Engineer: An exposed tyrosine sits on the beta sheet of our target, large ribosomal subunit protein uL18 from Halalkalibacterium halodurans, and a 64-residue helical minibinder is modelled against that sheet.

The target sequence is: MITKPIKNVARKKRHAHVRRTITGTPERPRLNVFRSSKHIYAQLIDDVNGVTVAAASSLDKELKLENGGNVEAAKKVGELVAKRALEKGYKTIVFDRGGYVYHGRVASLADAAREAGLQF

The starting binder is: DELEPNVARLVYMAKLVVRTPDKEVKAIMKQFAYAFLAELREEGRDSPEIMAILDRVEETLNGQ

Analyst: All the structures and binding outcomes here are computed predictions, not measurements. Each design makes one substitution in the baseline, meaning the best binder so far.

Engineer: In the binder's second helix, Phe32 lies against target Tyr41, Ala55, Ala56 and Ser57. What is your best estimate: does Phe32 to Met strengthen, weaken or preserve binding?

Analyst: It strengthens it, by this estimate, and becomes the baseline. Methionine gives up target Ala56 but reaches Gln43, which binder Met29 stops touching. A flexible, nonpolar chain probably fits this stretch of sheet better than a rigid ring.

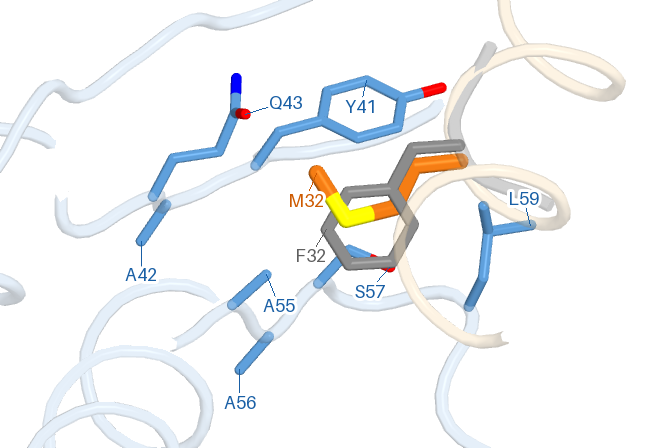
Phe32 to Met, with the old side chain gray, the new one orange, and target residues including Tyr41, Gln43 and Ser57 blue. Here and below, any dashes link polar atoms that lie close in one sampled model; the text follows the consensus of the predictions, so the two can differ.

Engineer: Binder Glu59, in the third helix, has no lasting target contact. Does Glu59 to Ala bring stronger binding?

Analyst: No, predicted binding matches the baseline, which stays. Alanine also finds no partner, so the interface apparently has little use for either side chain.

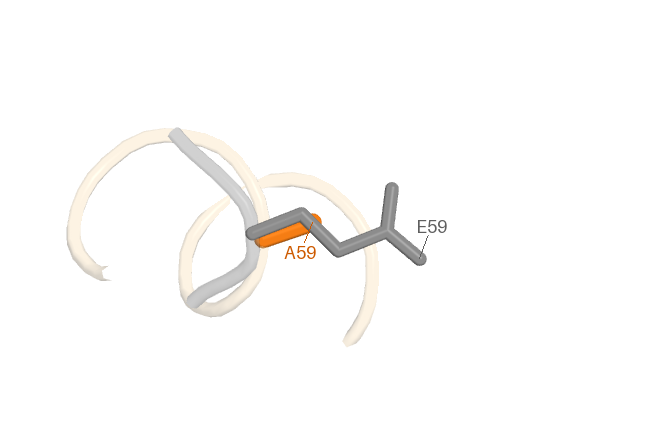
Glu59 to Ala, with no target residue near enough to draw.

Engineer: Met13, in the binder's first helix, grazes target Gln43. If we introduce Met13 to Leu, should we expect improvement?

Analyst: Yes, improvement is expected, and Leu13 is carried forward. It brushes target Phe34 as well as Gln43. The less flexible leucine may settle more readily, though such light contacts explain little.

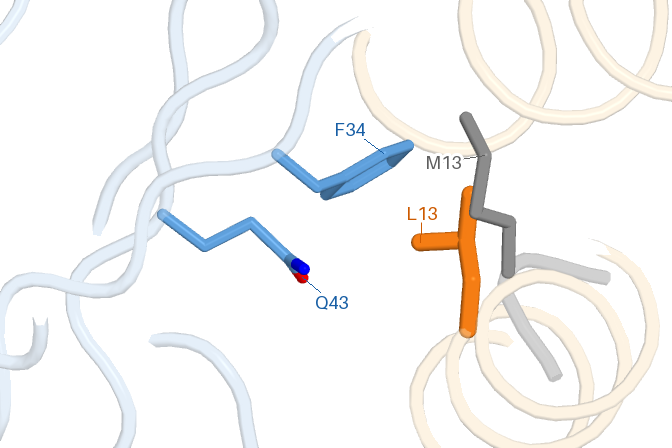
Met13 to Leu, beside target Phe34 and Gln43.

Engineer: Binder Met32 now rests against target Tyr41, Gln43 and Ser57. Is binding enhanced by Met32 to Arg?

Analyst: No, it is predicted to be greatly diminished. Arginine touches target Tyr41, Ala56 and Ser57 but misses Gln43, and binder Val25 loses target Val53 and Ala54. Partly burying a charge probably costs more than the packing repays.

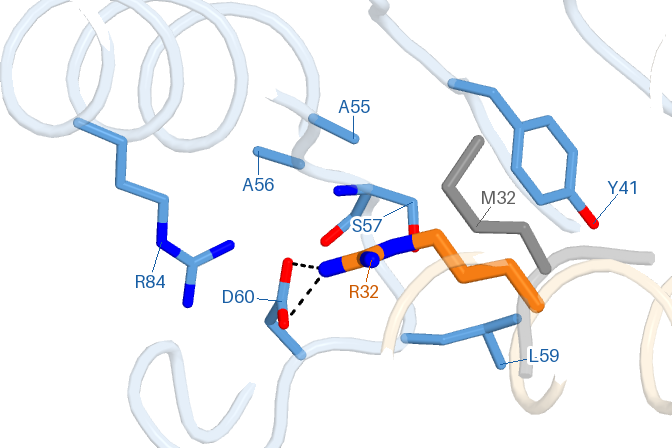
Met32 to Arg, with target residues including Tyr41, Ala56, Ser57 and Arg84.

Engineer: Glu49, in the binder's third helix, makes no stable contact with the target. Would Glu49 to Met be a gain or a loss?

Analyst: Neither one, as modelled. Methionine forms no lasting contact either, so its hydrophobic surface seems to go unused.

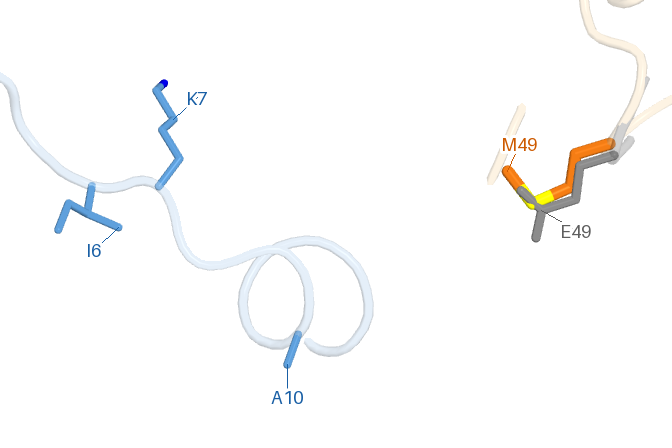
Glu49 to Met, with target Ile6, Lys7 and Ala10.

Engineer: Leu16, in the binder's first helix, nestles against target Ile45 and Val51. Does Leu16 to Thr make this a weaker binder?

Analyst: Yes, weaker in the prediction. Threonine hydrogen-bonds to target Gln43 but leaves that hydrophobic pair. Binder Tyr12 gains packing with target Ile45, and binder Leu13 with target Phe34 and Gln43. However, binder Arg19 loses its bond to the target's Gly50 backbone, and binder Met32 loses target Gln43. A small polar residue probably covers this greasy patch too poorly.

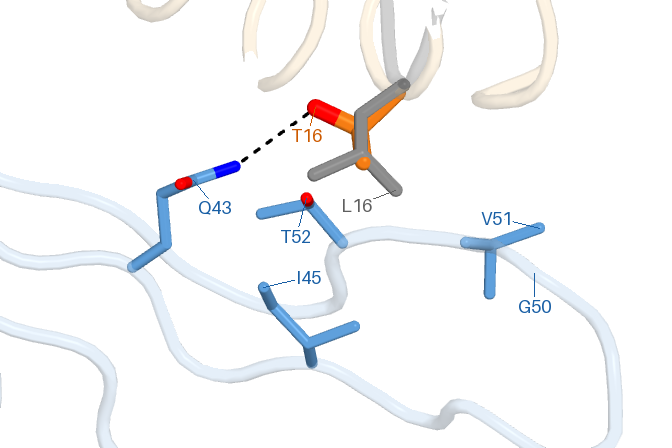
Leu16 to Thr, with target residues including Gln43, Ile45 and Val51.

Engineer: Pro21, in a binder loop, leans on target Val51. By your estimate, does Pro21 to Tyr strengthen, weaken or preserve binding?

Analyst: It preserves it, by this estimate, and proline stays. Tyrosine holds no steady contact, which suggests that the proline's contact is dispensable.

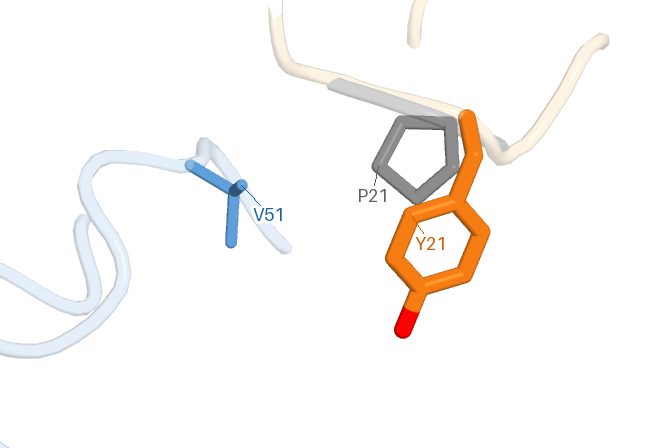
Pro21 to Tyr, near target Val51.

Engineer: Phe36, in the binder's second helix, meets target Phe34, Ser36 and Tyr41. Does Phe36 to Trp give stronger binding than the baseline?

Analyst: No, computed binding weakens. Tryptophan keeps only target Phe34, and binder Arg9 loses its packing against that same ring. The larger indole probably fits this aromatic cluster less well.

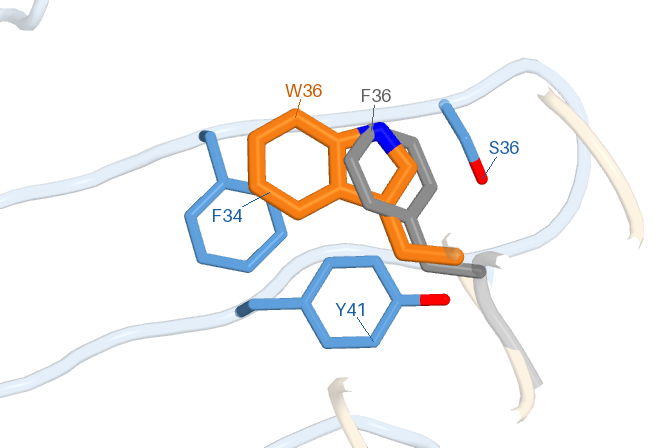
Phe36 to Trp, among target Phe34, Ser36 and Tyr41.

Engineer: Binder loop residue Asp22 forms a salt bridge with target Lys88. Should we expect Asp22 to Asn to improve the binder?

Analyst: No, expect no meaningful change. The neutral amide only skims target Lys88. The bridge may be worth little because water competes for both charges.

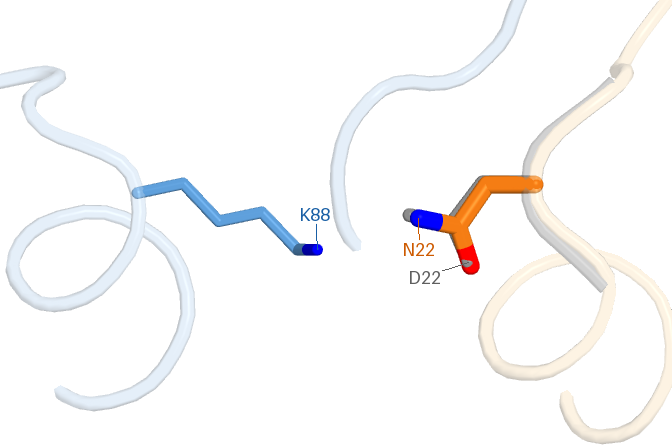
Asp22 to Asn, beside target Lys88.

Engineer: Returning to binder Met32, against target Tyr41, Gln43 and Ser57, is binding enhanced by Met32 to Ile?

Analyst: No, the prediction has it diminished. Isoleucine retains target Tyr41 and Ser57 but loses Gln43. Being hydrophobic seems insufficient here, as the shorter, branched chain lacks methionine's reach.

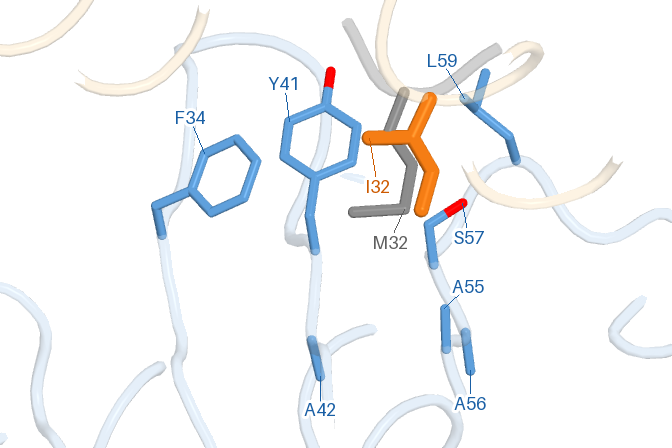
Met32 to Ile, with target residues including Tyr41, Ala55 and Ser57.

Engineer: Binder Glu49 still has no steady partner on the target. Would Glu49 to Gln be a gain or a loss?

Analyst: Neither is predicted. Glutamine stays unengaged, like glutamate and methionine, so charge at this position appears unimportant.

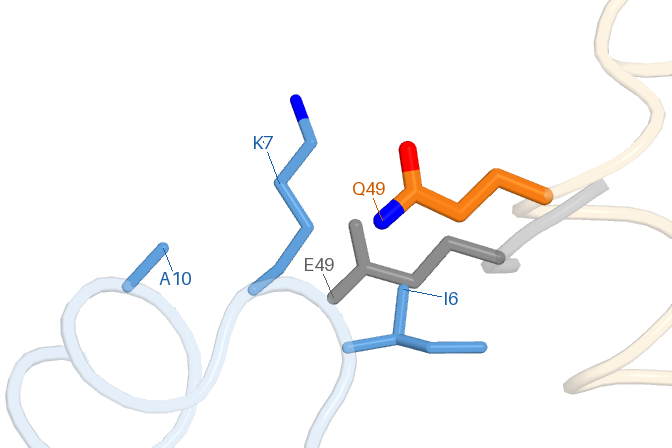
Glu49 to Gln, with target Ile6, Lys7 and Ala10.

Engineer: Asp1, at the binder's amino terminus, has no persistent target contact. Does Asp1 to Ser make the binder weaker?

Analyst: No, it is predicted to be stronger, and Ser1 joins the baseline. Serine has no persistent contact either, so the contacts do not explain this gain.

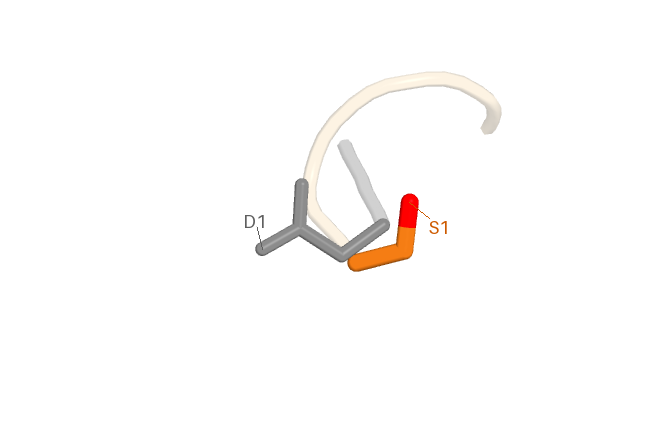
Asp1 to Ser, with no target residue within drawing distance.

Engineer: Ile28, in the binder's second helix, sits against target Ala55. Would you estimate that Ile28 to Arg strengthens, weakens or preserves binding?

Analyst: It preserves it, by this estimate, so isoleucine remains. Arginine lies along target Arg84 instead, bringing like charges together. The new packing and the repulsion may roughly cancel.

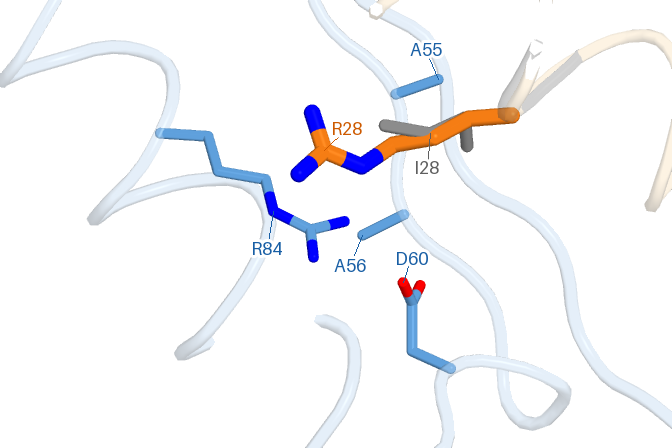
Ile28 to Arg, with target Ala55, Ala56, Asp60 and Arg84.

Engineer: Glu4, in the binder's first helix, makes a salt bridge to target Lys12. Does Glu4 to Lys bring stronger binding?

Analyst: No, modelled binding matches the baseline. Lysine finds no regular partner, and binder Tyr12 loses a hydrogen bond to target Arg30. Neither polar link appears essential.

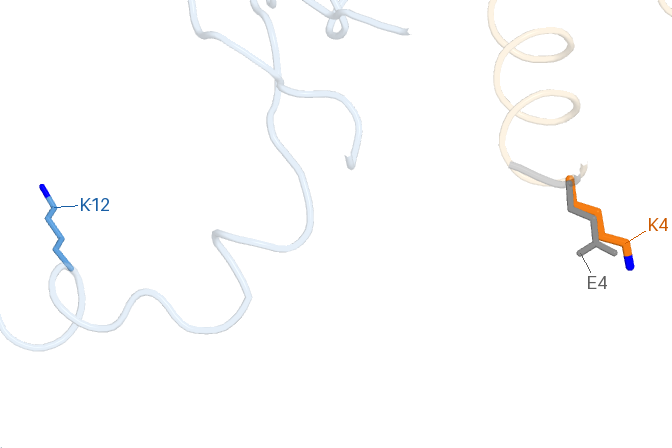
Glu4 to Lys, near target Lys12.

Engineer: Gln31, in the binder's second helix, rests on target Leu59. If we introduce Gln31 to Lys, should the binder improve?

Analyst: No, expect about the same binding. Lysine makes only glancing contact with target Leu59, suggesting that close packing from this position adds little.

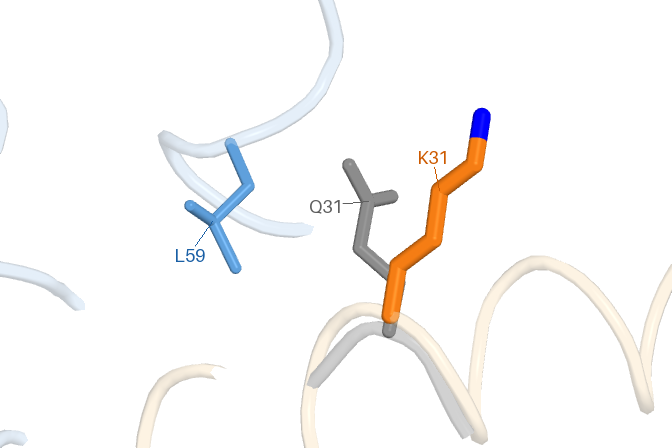
Gln31 to Lys, beside target Leu59.

Engineer: In this baseline, binder Met32 still contacts target Tyr41, Gln43 and Ser57. Is binding enhanced by Met32 to Phe?

Analyst: No, diminished, as computed. The ring touches target Tyr41, Ala55, Ala56 and Ser57 but not Gln43. Binder Val25 also loses target Ala54, and binder Phe36 loses target Tyr41. This agrees with the earlier comparison, and suggests that the rigid ring unsettles its neighbours.

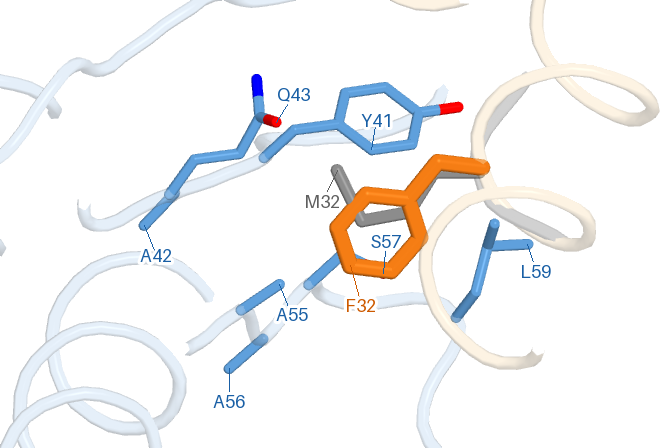
Met32 to Phe, with target residues including Tyr41, Gln43, Ala55 and Ser57.

Engineer: Lys15, in the binder's first helix, has no consistent target contact. Would Lys15 to Glu be a gain or a loss?

Analyst: Neither one, in the prediction. Glutamate just reaches target Thr3, and binder Arg56 picks up target Ile2. These contacts near the target's terminus may be too peripheral to matter.

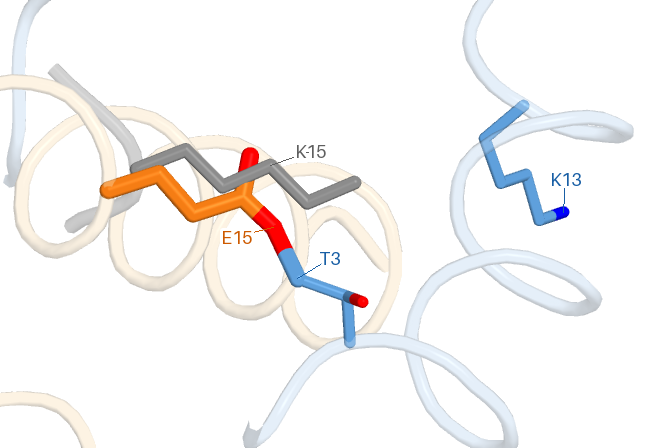
Lys15 to Glu, with target Thr3 and Lys13.

Engineer: Ala8, in the same binder helix, tucks against target Lys13. Does Ala8 to Glu make a weaker binder?

Analyst: No, predicted binding is essentially unchanged. Glutamate loses that contact and forms no stable salt bridge, perhaps because it stays in the surrounding water.

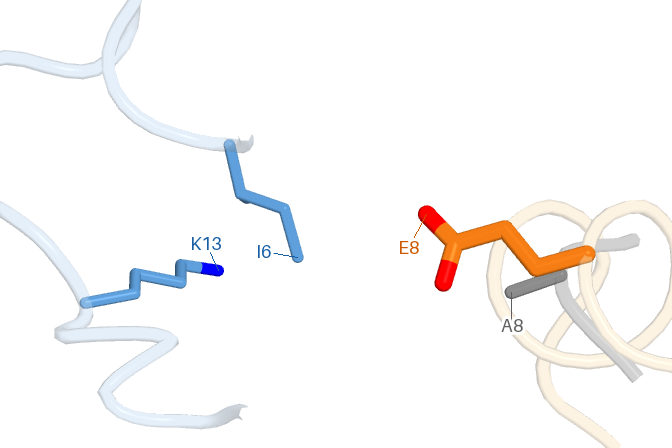
Ala8 to Glu, with target Ile6 and Lys13.

Engineer: Val25, in the binder's second helix, covers target Thr52, Val53 and Ala54. What is your estimate for Val25 to Ile: does it strengthen, weaken or preserve binding?

Analyst: It preserves it, by this estimate, and valine stays. Isoleucine keeps target Thr52 and Val53 and trades Ala54 for Lys88, while binder Pro21 loses target Val51. The extra carbon seems to shift contacts without improving the fit.

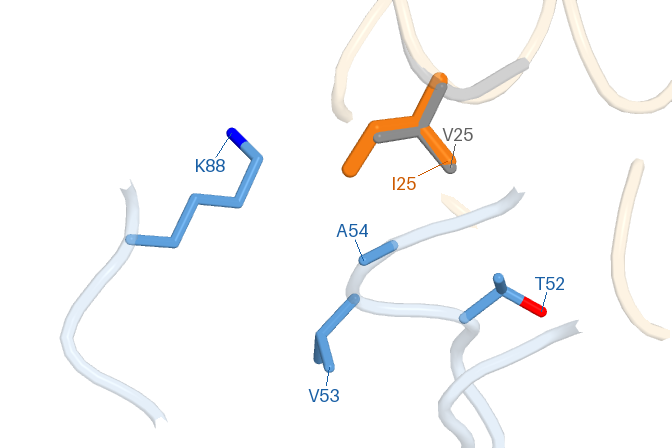
Val25 to Ile, with target Thr52, Val53, Ala54 and Lys88.

Engineer: Which design comes out best overall?

Analyst: The one combining Phe32 to Met, Met13 to Leu and Asp1 to Ser. It is predicted to bind far better than the starting binder, and its interface is modelled with confidence.

Its sequence is: SELEPNVARLVYLAKLVVRTPDKEVKAIMKQMAYAFLAELREEGRDSPEIMAILDRVEETLNGQ

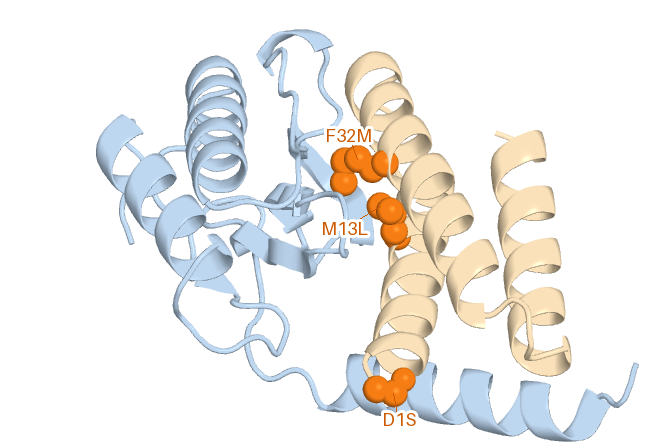
The whole final complex, with the target pale blue, the binder pale orange, and binder Ser1, Leu13 and Met32 as orange spheres.

Engineer: So what does this target want from a binder?

Analyst: The predictions favor well-fitted nonpolar side chains across its sheet. Binder position 32 does best with a long, flexible methionine spanning target Tyr41, Gln43 and Ser57. Position 36 suits phenylalanine, against target Phe34 and Tyr41, and position 16 suits leucine, over target Ile45 and Val51. Binder Leu13 and Ser1 are favored too, for less clear reasons.

Around that core, binder Arg9 hydrogen-bonds to target Tyr100 and the Gly98 backbone, binder Arg19 to the backbone of target Asn49 and Gly50, and binder Glu39 to the target loop from Ser36 to Lys38. No design substitutes these residues, so their worth is untested.

The predictions argue against arginine at binder position 32 above all, and also against isoleucine or phenylalanine there, tryptophan at 36 and threonine at 16. They tolerate the loss of either salt bridge at binder positions 4 and 22, along with several other changes around the rim. On this target, they favor fitting the hydrophobic core before tuning the surrounding charges.